A phenylalanine on a loop sits beside a helical surface of hydrophobic residues and lysines, and together they make up much of this binding site. The target is a DUF4160 domain-containing protein from the Terrabacteria group.

Target sequence: MPVLSVFFGIIVRMYHEQGGKHNMPHIHAEYSGKEVVVALDGTVLESEKEFPKNKLKLLVAWMEIHRDDLEANWKLLSSGEQFFRIDPLR

Starting minibinder, 88 residues: MSREEFLEEFEELYSLAKMMVEKLIEKGEFTEDALRSLVRFVYDSLVDMVDEFPESEEEREEFMEIAERFYKMMYNYIRRKYEEYLNQ

Modelled complex:
């Protein structure tokens, strides 16, 4: 499963799931075994209850900074091409 | 425990602000409006933290004082980067 970035305990992954629940370009993120699904426009599509609100805010802000790169990666994955990693928060 | 989480949030916010500044510089978009928006983003984030983490009025006052110190530090950092950007 492609990992795009890891920062402050958040693991960001992108899958292209043809025929999945969500047609919008999106990422999956994990923190301490809890998952969220966030569209590239910042809309939270799914969130496990125990995913911390502060970590979600951090993730969404990071996604806003890197929206162009996330959209590019979505296109690459959709065409079966190699994606690239995105700079983590340091 | 709560205090540790509060302090970790400042580190996260600083990292975010640093990346935002780097992106503005990289794109050549570090305008006065961008400066104001970034400072406002930092301020609003700190207000949210002080509203969210304290479990008592005494703790809220303590966290408010800490947040004020971090705001000044972050404002000075952002302002310095803006001035450096203007001078190239």
């Amino acid at each position: 499963m492609p990992v795009l970035s890891v920062f402050f305990g958040i693991i960001v992954r992108m899958y292209h799931e043809q025929g999945g629940k969500h047609n919008m370009p999106h990422i999956h993120a994990e923190y301490s075994g809890k998952e969220v699904v966030v569209a590239l426009d910042g809309t939270v599509l799914e969130s496990e209850k125990e995913f911390p609100k502060n970590k979600l805010k951090l993730l969404v802000a990071w996604m806003e900074i890197h929206r162009d790169d996330l959209e590019a990666n979505w296109k690459l994955l959709s065409s079966g091409e190699q994606f690239f990693r995105i700079d983590p928060l340091r | 425990m709560s205090r540790e989480e509060f302090l970790e949030e400042f580190e996260e916010l600083y990292s975010l602000a640093k990346m935002m500044v780097e992106k503005l510089i990289e794109k050549g978009e570090f305008t006065e409006d961008a400066l104001r928006s970034l400072v406002r983003f930092v301020y609003d984030s700190l207000v949210d933290m002080v509203d969210e983490f304290p479990e008592s009025e005494e703790e809220r006052e303590e966290f408010m004082e800490i947040a004020e110190r971090f705001y000044k530090m972050m404002y000075n950092y952002i302002r310095r980067k803006y001035e450096e950007y203007l001078n190239q």

Binder helix 1 lies against that phenylalanine, target Phe8, and along target Leu58, Ala61 and Ile65. All structures here are models, and every effect on binding is judged by computation rather than measured. Each candidate is made from, and compared with, the reference, meaning the best design so far.

## Candidate 1: S15Y, L16F

This helix 1 pair is disfavored by the calculation. In the reference, binder Ser15 touches target Phe8 and hydrogen-bonds to the Arg90 backbone, while binder Leu16 rests against target Leu58, Ala61 and Leu89. Two aromatic rings may crowd this face, but the candidate cannot be placed reliably.

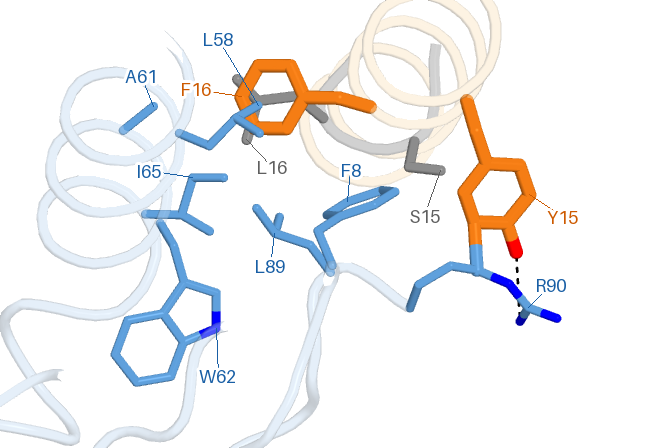
S15Y and L16F, with old side chains gray, new ones orange, and target residues including Phe8, Leu58 and Leu89 blue. These views use one predicted model apiece and draw its polar contacts as dashes; only those that persist from model to model count as bonds in the text.

## Candidate 2: E12I

E12I, in helix 1, is predicted to weaken binding. Binder Glu12 lies against target Phe8 and Leu58 and forms a salt bridge with Lys55. Isoleucine offers no polar interaction, which may be why the model finds no convincing arrangement.

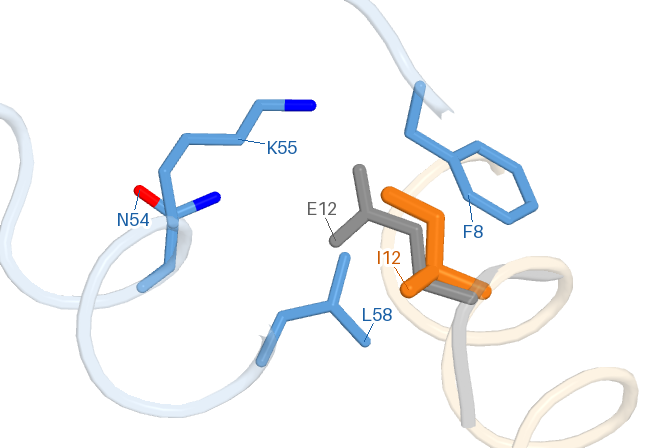
E12I overlaid on the earlier pose, near target Phe8, Lys55 and Leu58.

## Candidate 3: D48G

D48G, in helix 2, outperforms the reference by a wide margin in silico and is carried forward. Binder Asp48 forms a salt bridge with target Lys57, whereas Gly48 only grazes target Asn54. Binder Leu13, Met20 and Phe41 gain contacts with target Phe8, Ala61 and Leu58, respectively, while binder Met19 loses target His66.

Polar partners shift too: binder Glu9 and Glu52 now pair with target Lys55, and binder Glu12 hydrogen-bonds to the target Phe8 backbone. Removing the side chain plausibly lets the helices settle into hydrophobic packing worth more than the lost salt bridge.

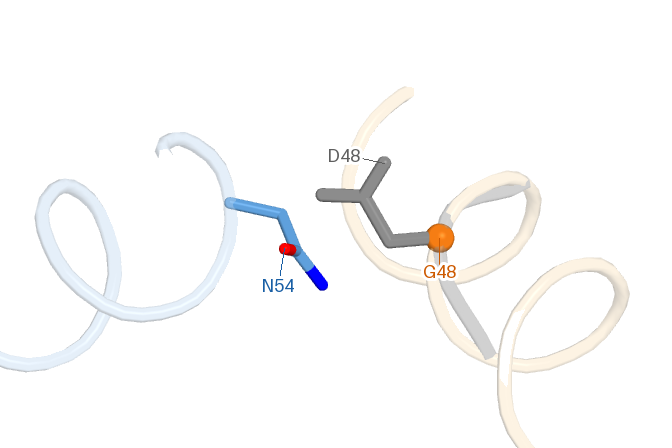
D48G beside target Asn54, with the old binder overlaid on the new pose.

## Candidate 4: F41H, E52D

These helix 2 mutations are far inferior by the score and leave the placement uncertain. Binder Phe41 covers target Lys57, Leu58 and Ala61, and binder Glu52 hydrogen-bonds to target Tyr31 while pairing with Lys55. Histidine may be too polar, aspartate too short, or both.

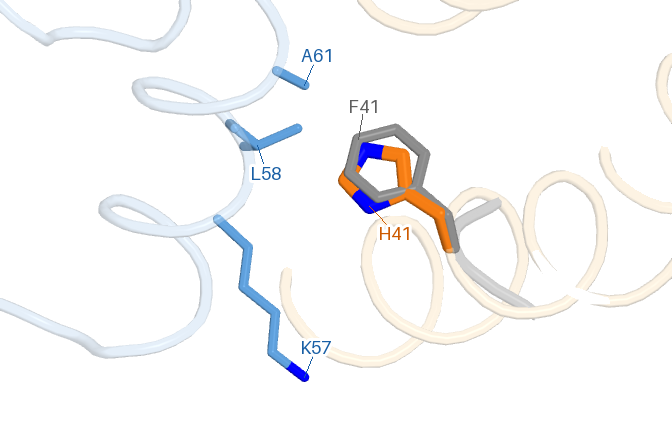
F41H overlaid on the earlier pose, near target Lys57, Leu58 and Ala61.

## Candidate 5: E9N, E26S

This helix 1 pair leaves predicted binding about the same and is not kept. Binder Asn9 retains the contact with target Phe8 but gives up the Lys55 salt bridge, suggesting that this charge pair is dispensable. Binder position 26 has no lasting target contact either way.

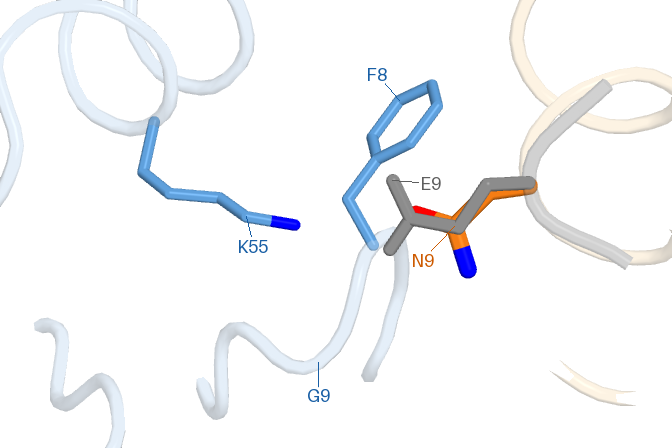
E9N beside target Phe8, Gly9 and Lys55.

## Candidate 6: E9D

By the score, E9D is roughly level with the reference, which stays. Although shorter, binder Asp9 preserves both the contact with target Phe8 and the salt bridge to Lys55.

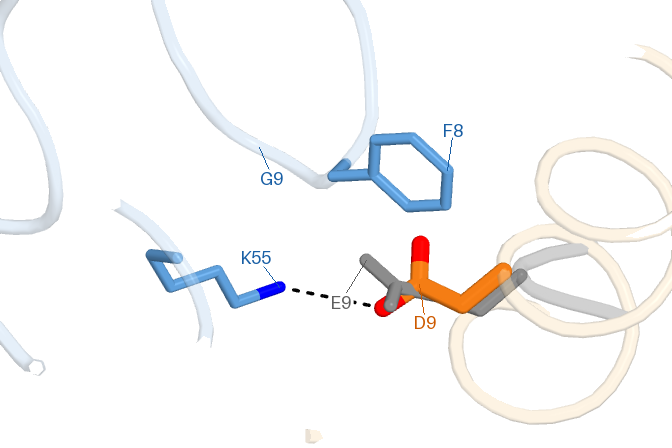
E9D beside target Phe8, Gly9 and Lys55.

## Candidate 7: P54A

The calculation is essentially indifferent to P54A, and it is set aside. Neither proline nor alanine in this binder loop engages the target consistently.

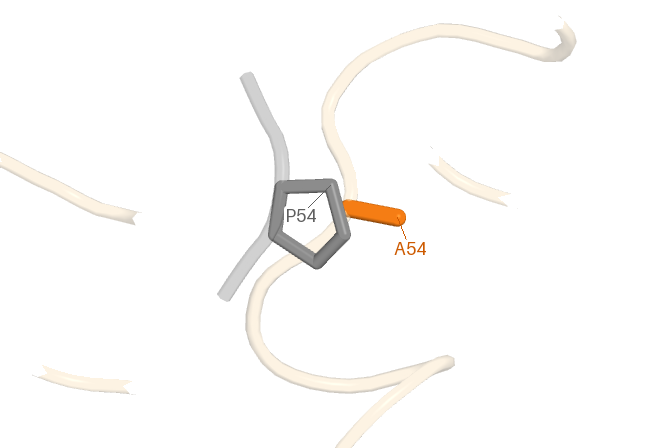
P54A, with no target residue close enough to draw.

## Candidate 8: L16F

Alone, L16F is predicted to weaken binding greatly, and no dependable complex emerges. Binder Leu16 fits against target Phe8 and Ala61, where a rigid, larger ring probably lacks room. The same crowding may have contributed in candidate 1.

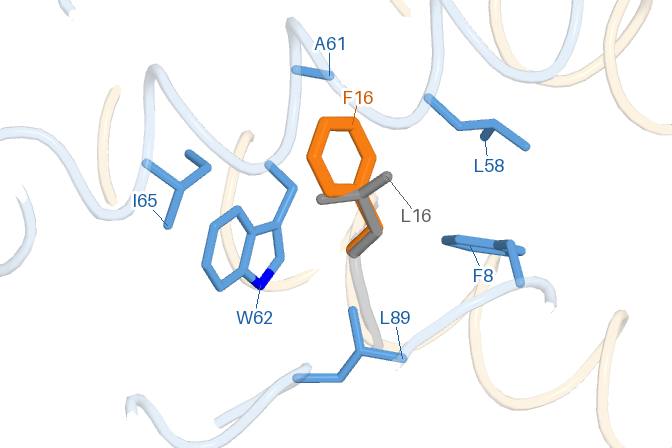
L16F overlaid on the earlier pose, near target Phe8, Ala61 and Trp62.

## Candidate 9: E9Q, E12K, S15L, E52H

The combination underperforms severely in silico, with its docking unresolved. It removes both binder acids that pair with target Lys55, reverses the charge of binder Glu12 at the target Phe8 backbone, and enlarges binder Ser15 beside target Leu89. Disrupted polar pairing is a likely cause, though no mutation is isolated.

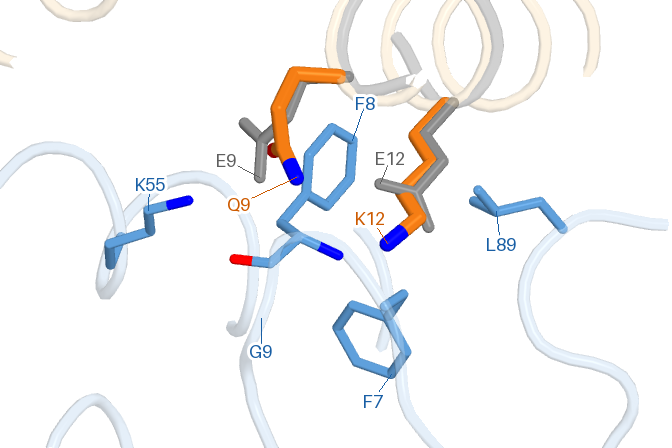
E12K and E9Q overlaid on the earlier pose, near target Phe7, Phe8 and Lys55.

## Candidate 10: E12Q, S15K, F41Y, E52D

The calculation strongly disfavors this set and gives no trustworthy new contacts. In the reference, binder Glu12 and Ser15 both touch target Leu89, so a long lysine could disturb that corner. Binder Tyr41 adds a hydroxyl to a largely hydrophobic contact, and Asp52 may fall short of target Tyr31 and Lys55. Any of these could contribute.

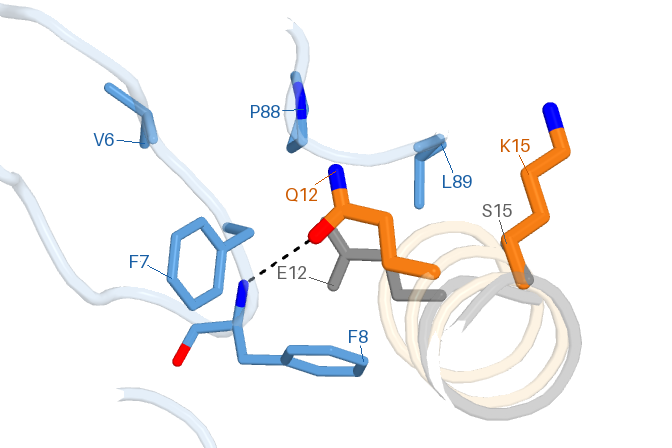
E12Q and S15K near target Phe7, Phe8 and Leu89.

## Candidate 11: E11D, S45K, G48D, P54A

Together these mutations are far inferior by the score, and the binder's position becomes unclear. Binder Glu11 and Pro54 have no regular target partners, while Ser45 and Gly48 skim target Leu58 and Asn54, respectively. Restoring Asp48 undoes the mutation from candidate 3, and Lys45 may add crowding near the target's lysines.

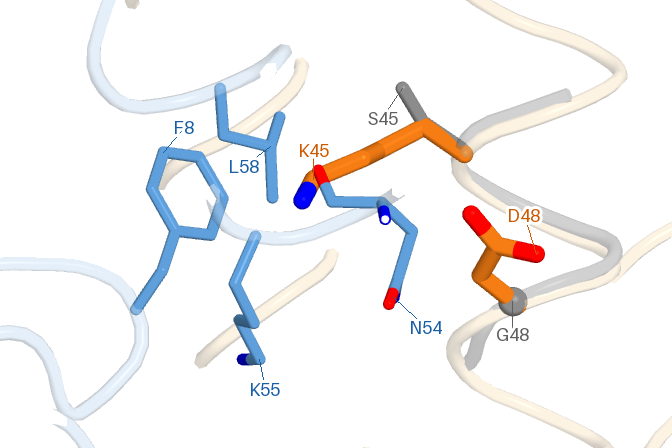
S45K and G48D overlaid on the earlier pose, near target Asn54, Lys55 and Leu58.

## Candidate 12: L13I

L13I, in helix 1, is predicted to weaken binding sharply. Binder Ile13 still touches target Phe8, but binder Met20, Lys23 and Phe41 lose target Ala61, Ile65 and Lys57, respectively. Binder Met19 regains target His66. Branching nearer the backbone may shift the helix enough to loosen distant packing.

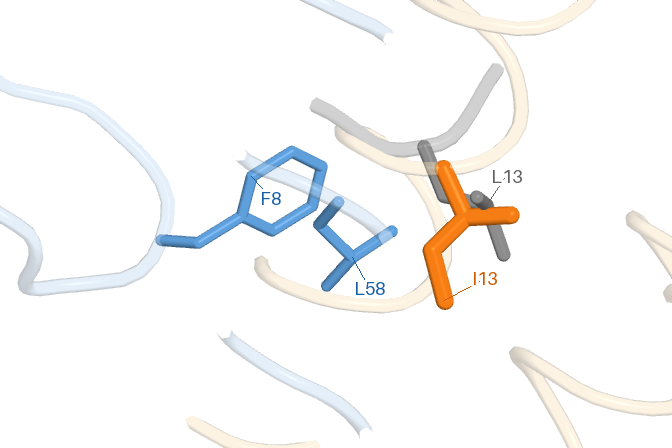
L13I beside target Phe8 and Leu58.

## Candidate 13: E9N, M19Q

These helix 1 mutations roughly tie with the reference in silico and are not adopted. Binder Asn9 replaces the salt bridge to target Lys55 with a hydrogen bond. Binder Gln19 keeps methionine's contacts with target Ile65 and Arg90 but loses Leu89, suggesting this spot tolerates a polar chain of similar length.

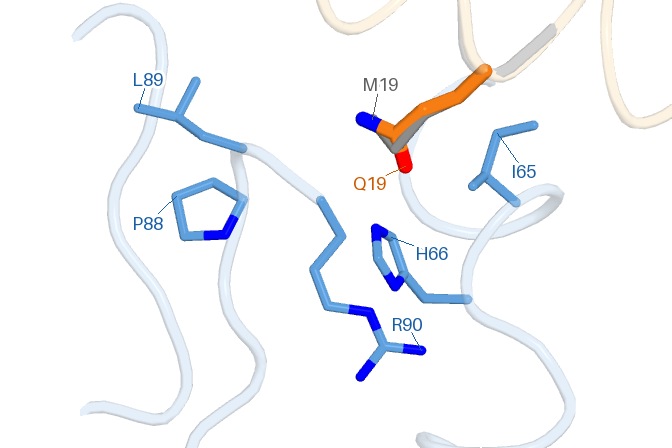
M19Q near target Ile65, Leu89 and Arg90.

## Candidate 14: E5M, F6V

The calculation favors this pair, which becomes the reference. Neither helix 1 position holds a target contact before or after. Elsewhere, binder Leu16 gains target Ile65 and binder Met49 gains target Leu58, so the benefit may come from an indirect adjustment in packing.

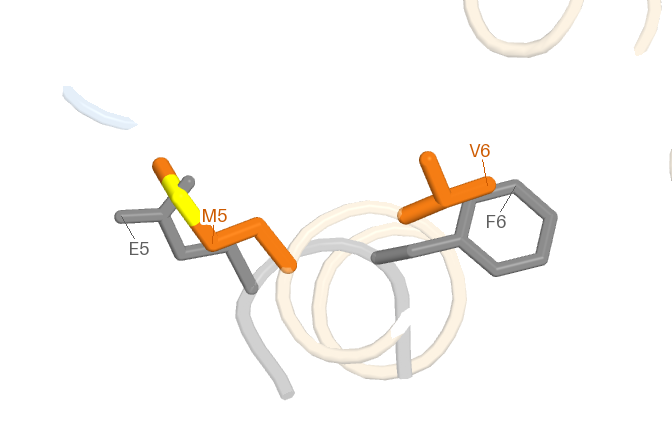
E5M and F6V, with no target residue close enough to draw.

## Candidate 15: E9D, E22D, P54A, R69E

This set is predicted to strengthen binding, and all four mutations are carried forward. Binder Asp9 keeps the salt bridge to target Lys55 and picks up Phe8. Binder positions 22 (helix 1), 54 (loop) and 69 (helix 3) remain without stable target partners. Since E9D and P54A were each neutral earlier, the contacts do not clearly explain the gain.

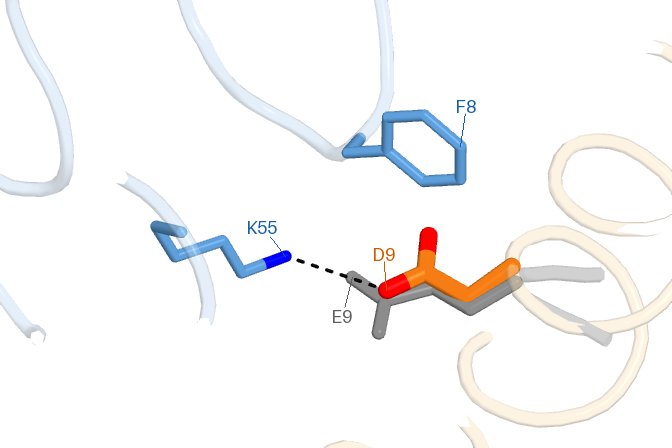
E9D beside target Phe8 and Lys55.

## Candidate 16: Y43R

Y43R makes little difference to the score, so the reference stands. Neither side chain at this binder helix 2 position makes sustained contact with the target.

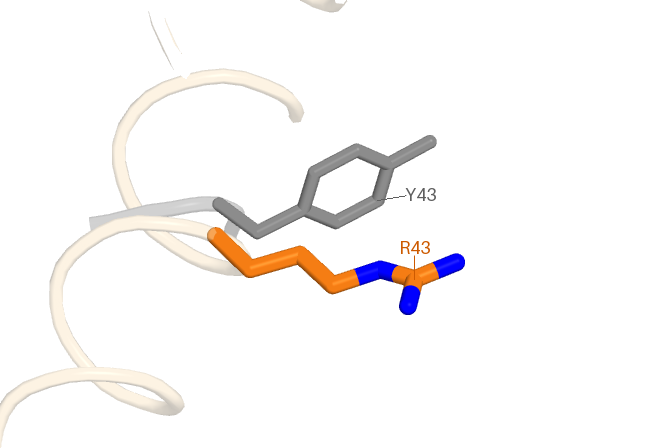
Y43R, with no target residue in drawing range.

## Candidate 17: K81E

Predicted binding is essentially unchanged by K81E, which is not retained. The charge reversal lies on binder helix 3, outside the interface.

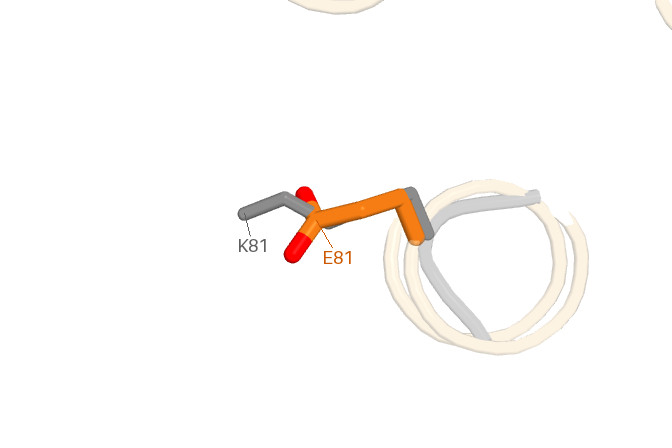
K81E, with no target residue near enough to show.

## Candidate 18: D9F, E12R, M19S, K27R

This combination underperforms heavily in silico and yields no credible binding geometry. Binder Phe9 cannot form aspartate's salt bridge with target Lys55, and binder Arg12 reverses the charge at the target Phe8 backbone. Binder Ser19 is probably too short to span target Ile65, His66, Leu89 and Arg90 as methionine does. Binder Lys27 has no persistent contact to lose. The individual effects cannot be separated.

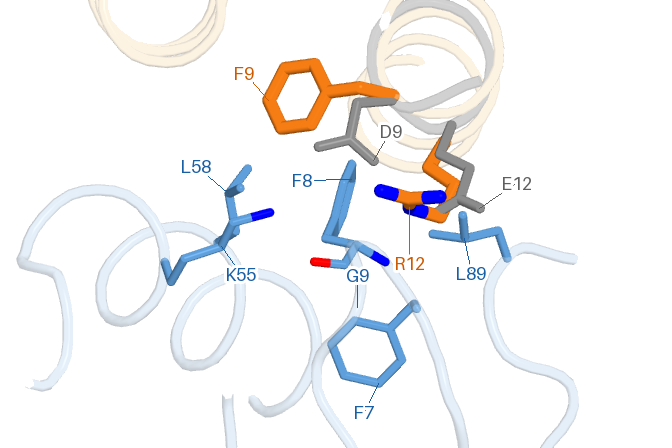
E12R and D9F overlaid on the earlier pose, near target Phe8, Lys55 and Leu89.

## What the predictions favor

Candidate 15 is the best design overall, far superior to the start by the score and with a confidently modelled interface. It carries E5M, F6V, E9D, E22D, D48G, P54A and R69E.

Final sequence: MSREMVLEDFEELYSLAKMMVDKLIEKGEFTEDALRSLVRFVYDSLVGMVDEFAESEEEREEFMEIAEEFYKMMYNYIRRKYEEYLNQ

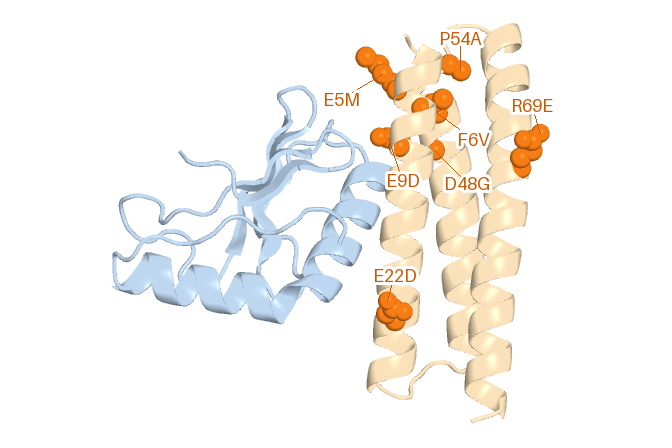
The final complex, with the target pale blue, the binder pale orange and side chains that differ from the start as orange spheres.

The predictions favor a closely fitted hydrophobic face. Binder Leu13 and Leu16 meet target Phe8, while binder Met19, Met20 and Lys23 gather around target Ile65. On helix 2, binder Phe41 and Met49 lie against target Lys57 and Leu58, respectively, and glycine is much preferred to aspartate at binder position 48.

Acidic residues border this face. Binder Glu12 hydrogen-bonds to the target Phe8 backbone, and binder Glu52 links target Tyr31 and Lys55. Every candidate replacing either is disfavored, although Glu52 is never changed alone. Binder position 9 accepts glutamate, aspartate or asparagine, and position 19 appears to tolerate glutamine.

The clearest things to avoid in the binder are isoleucine at 12 or 13, phenylalanine at 16 and aspartate at 48. Positive charges at 12, 15 and 45 are also suspect, though that evidence comes only from combined mutations.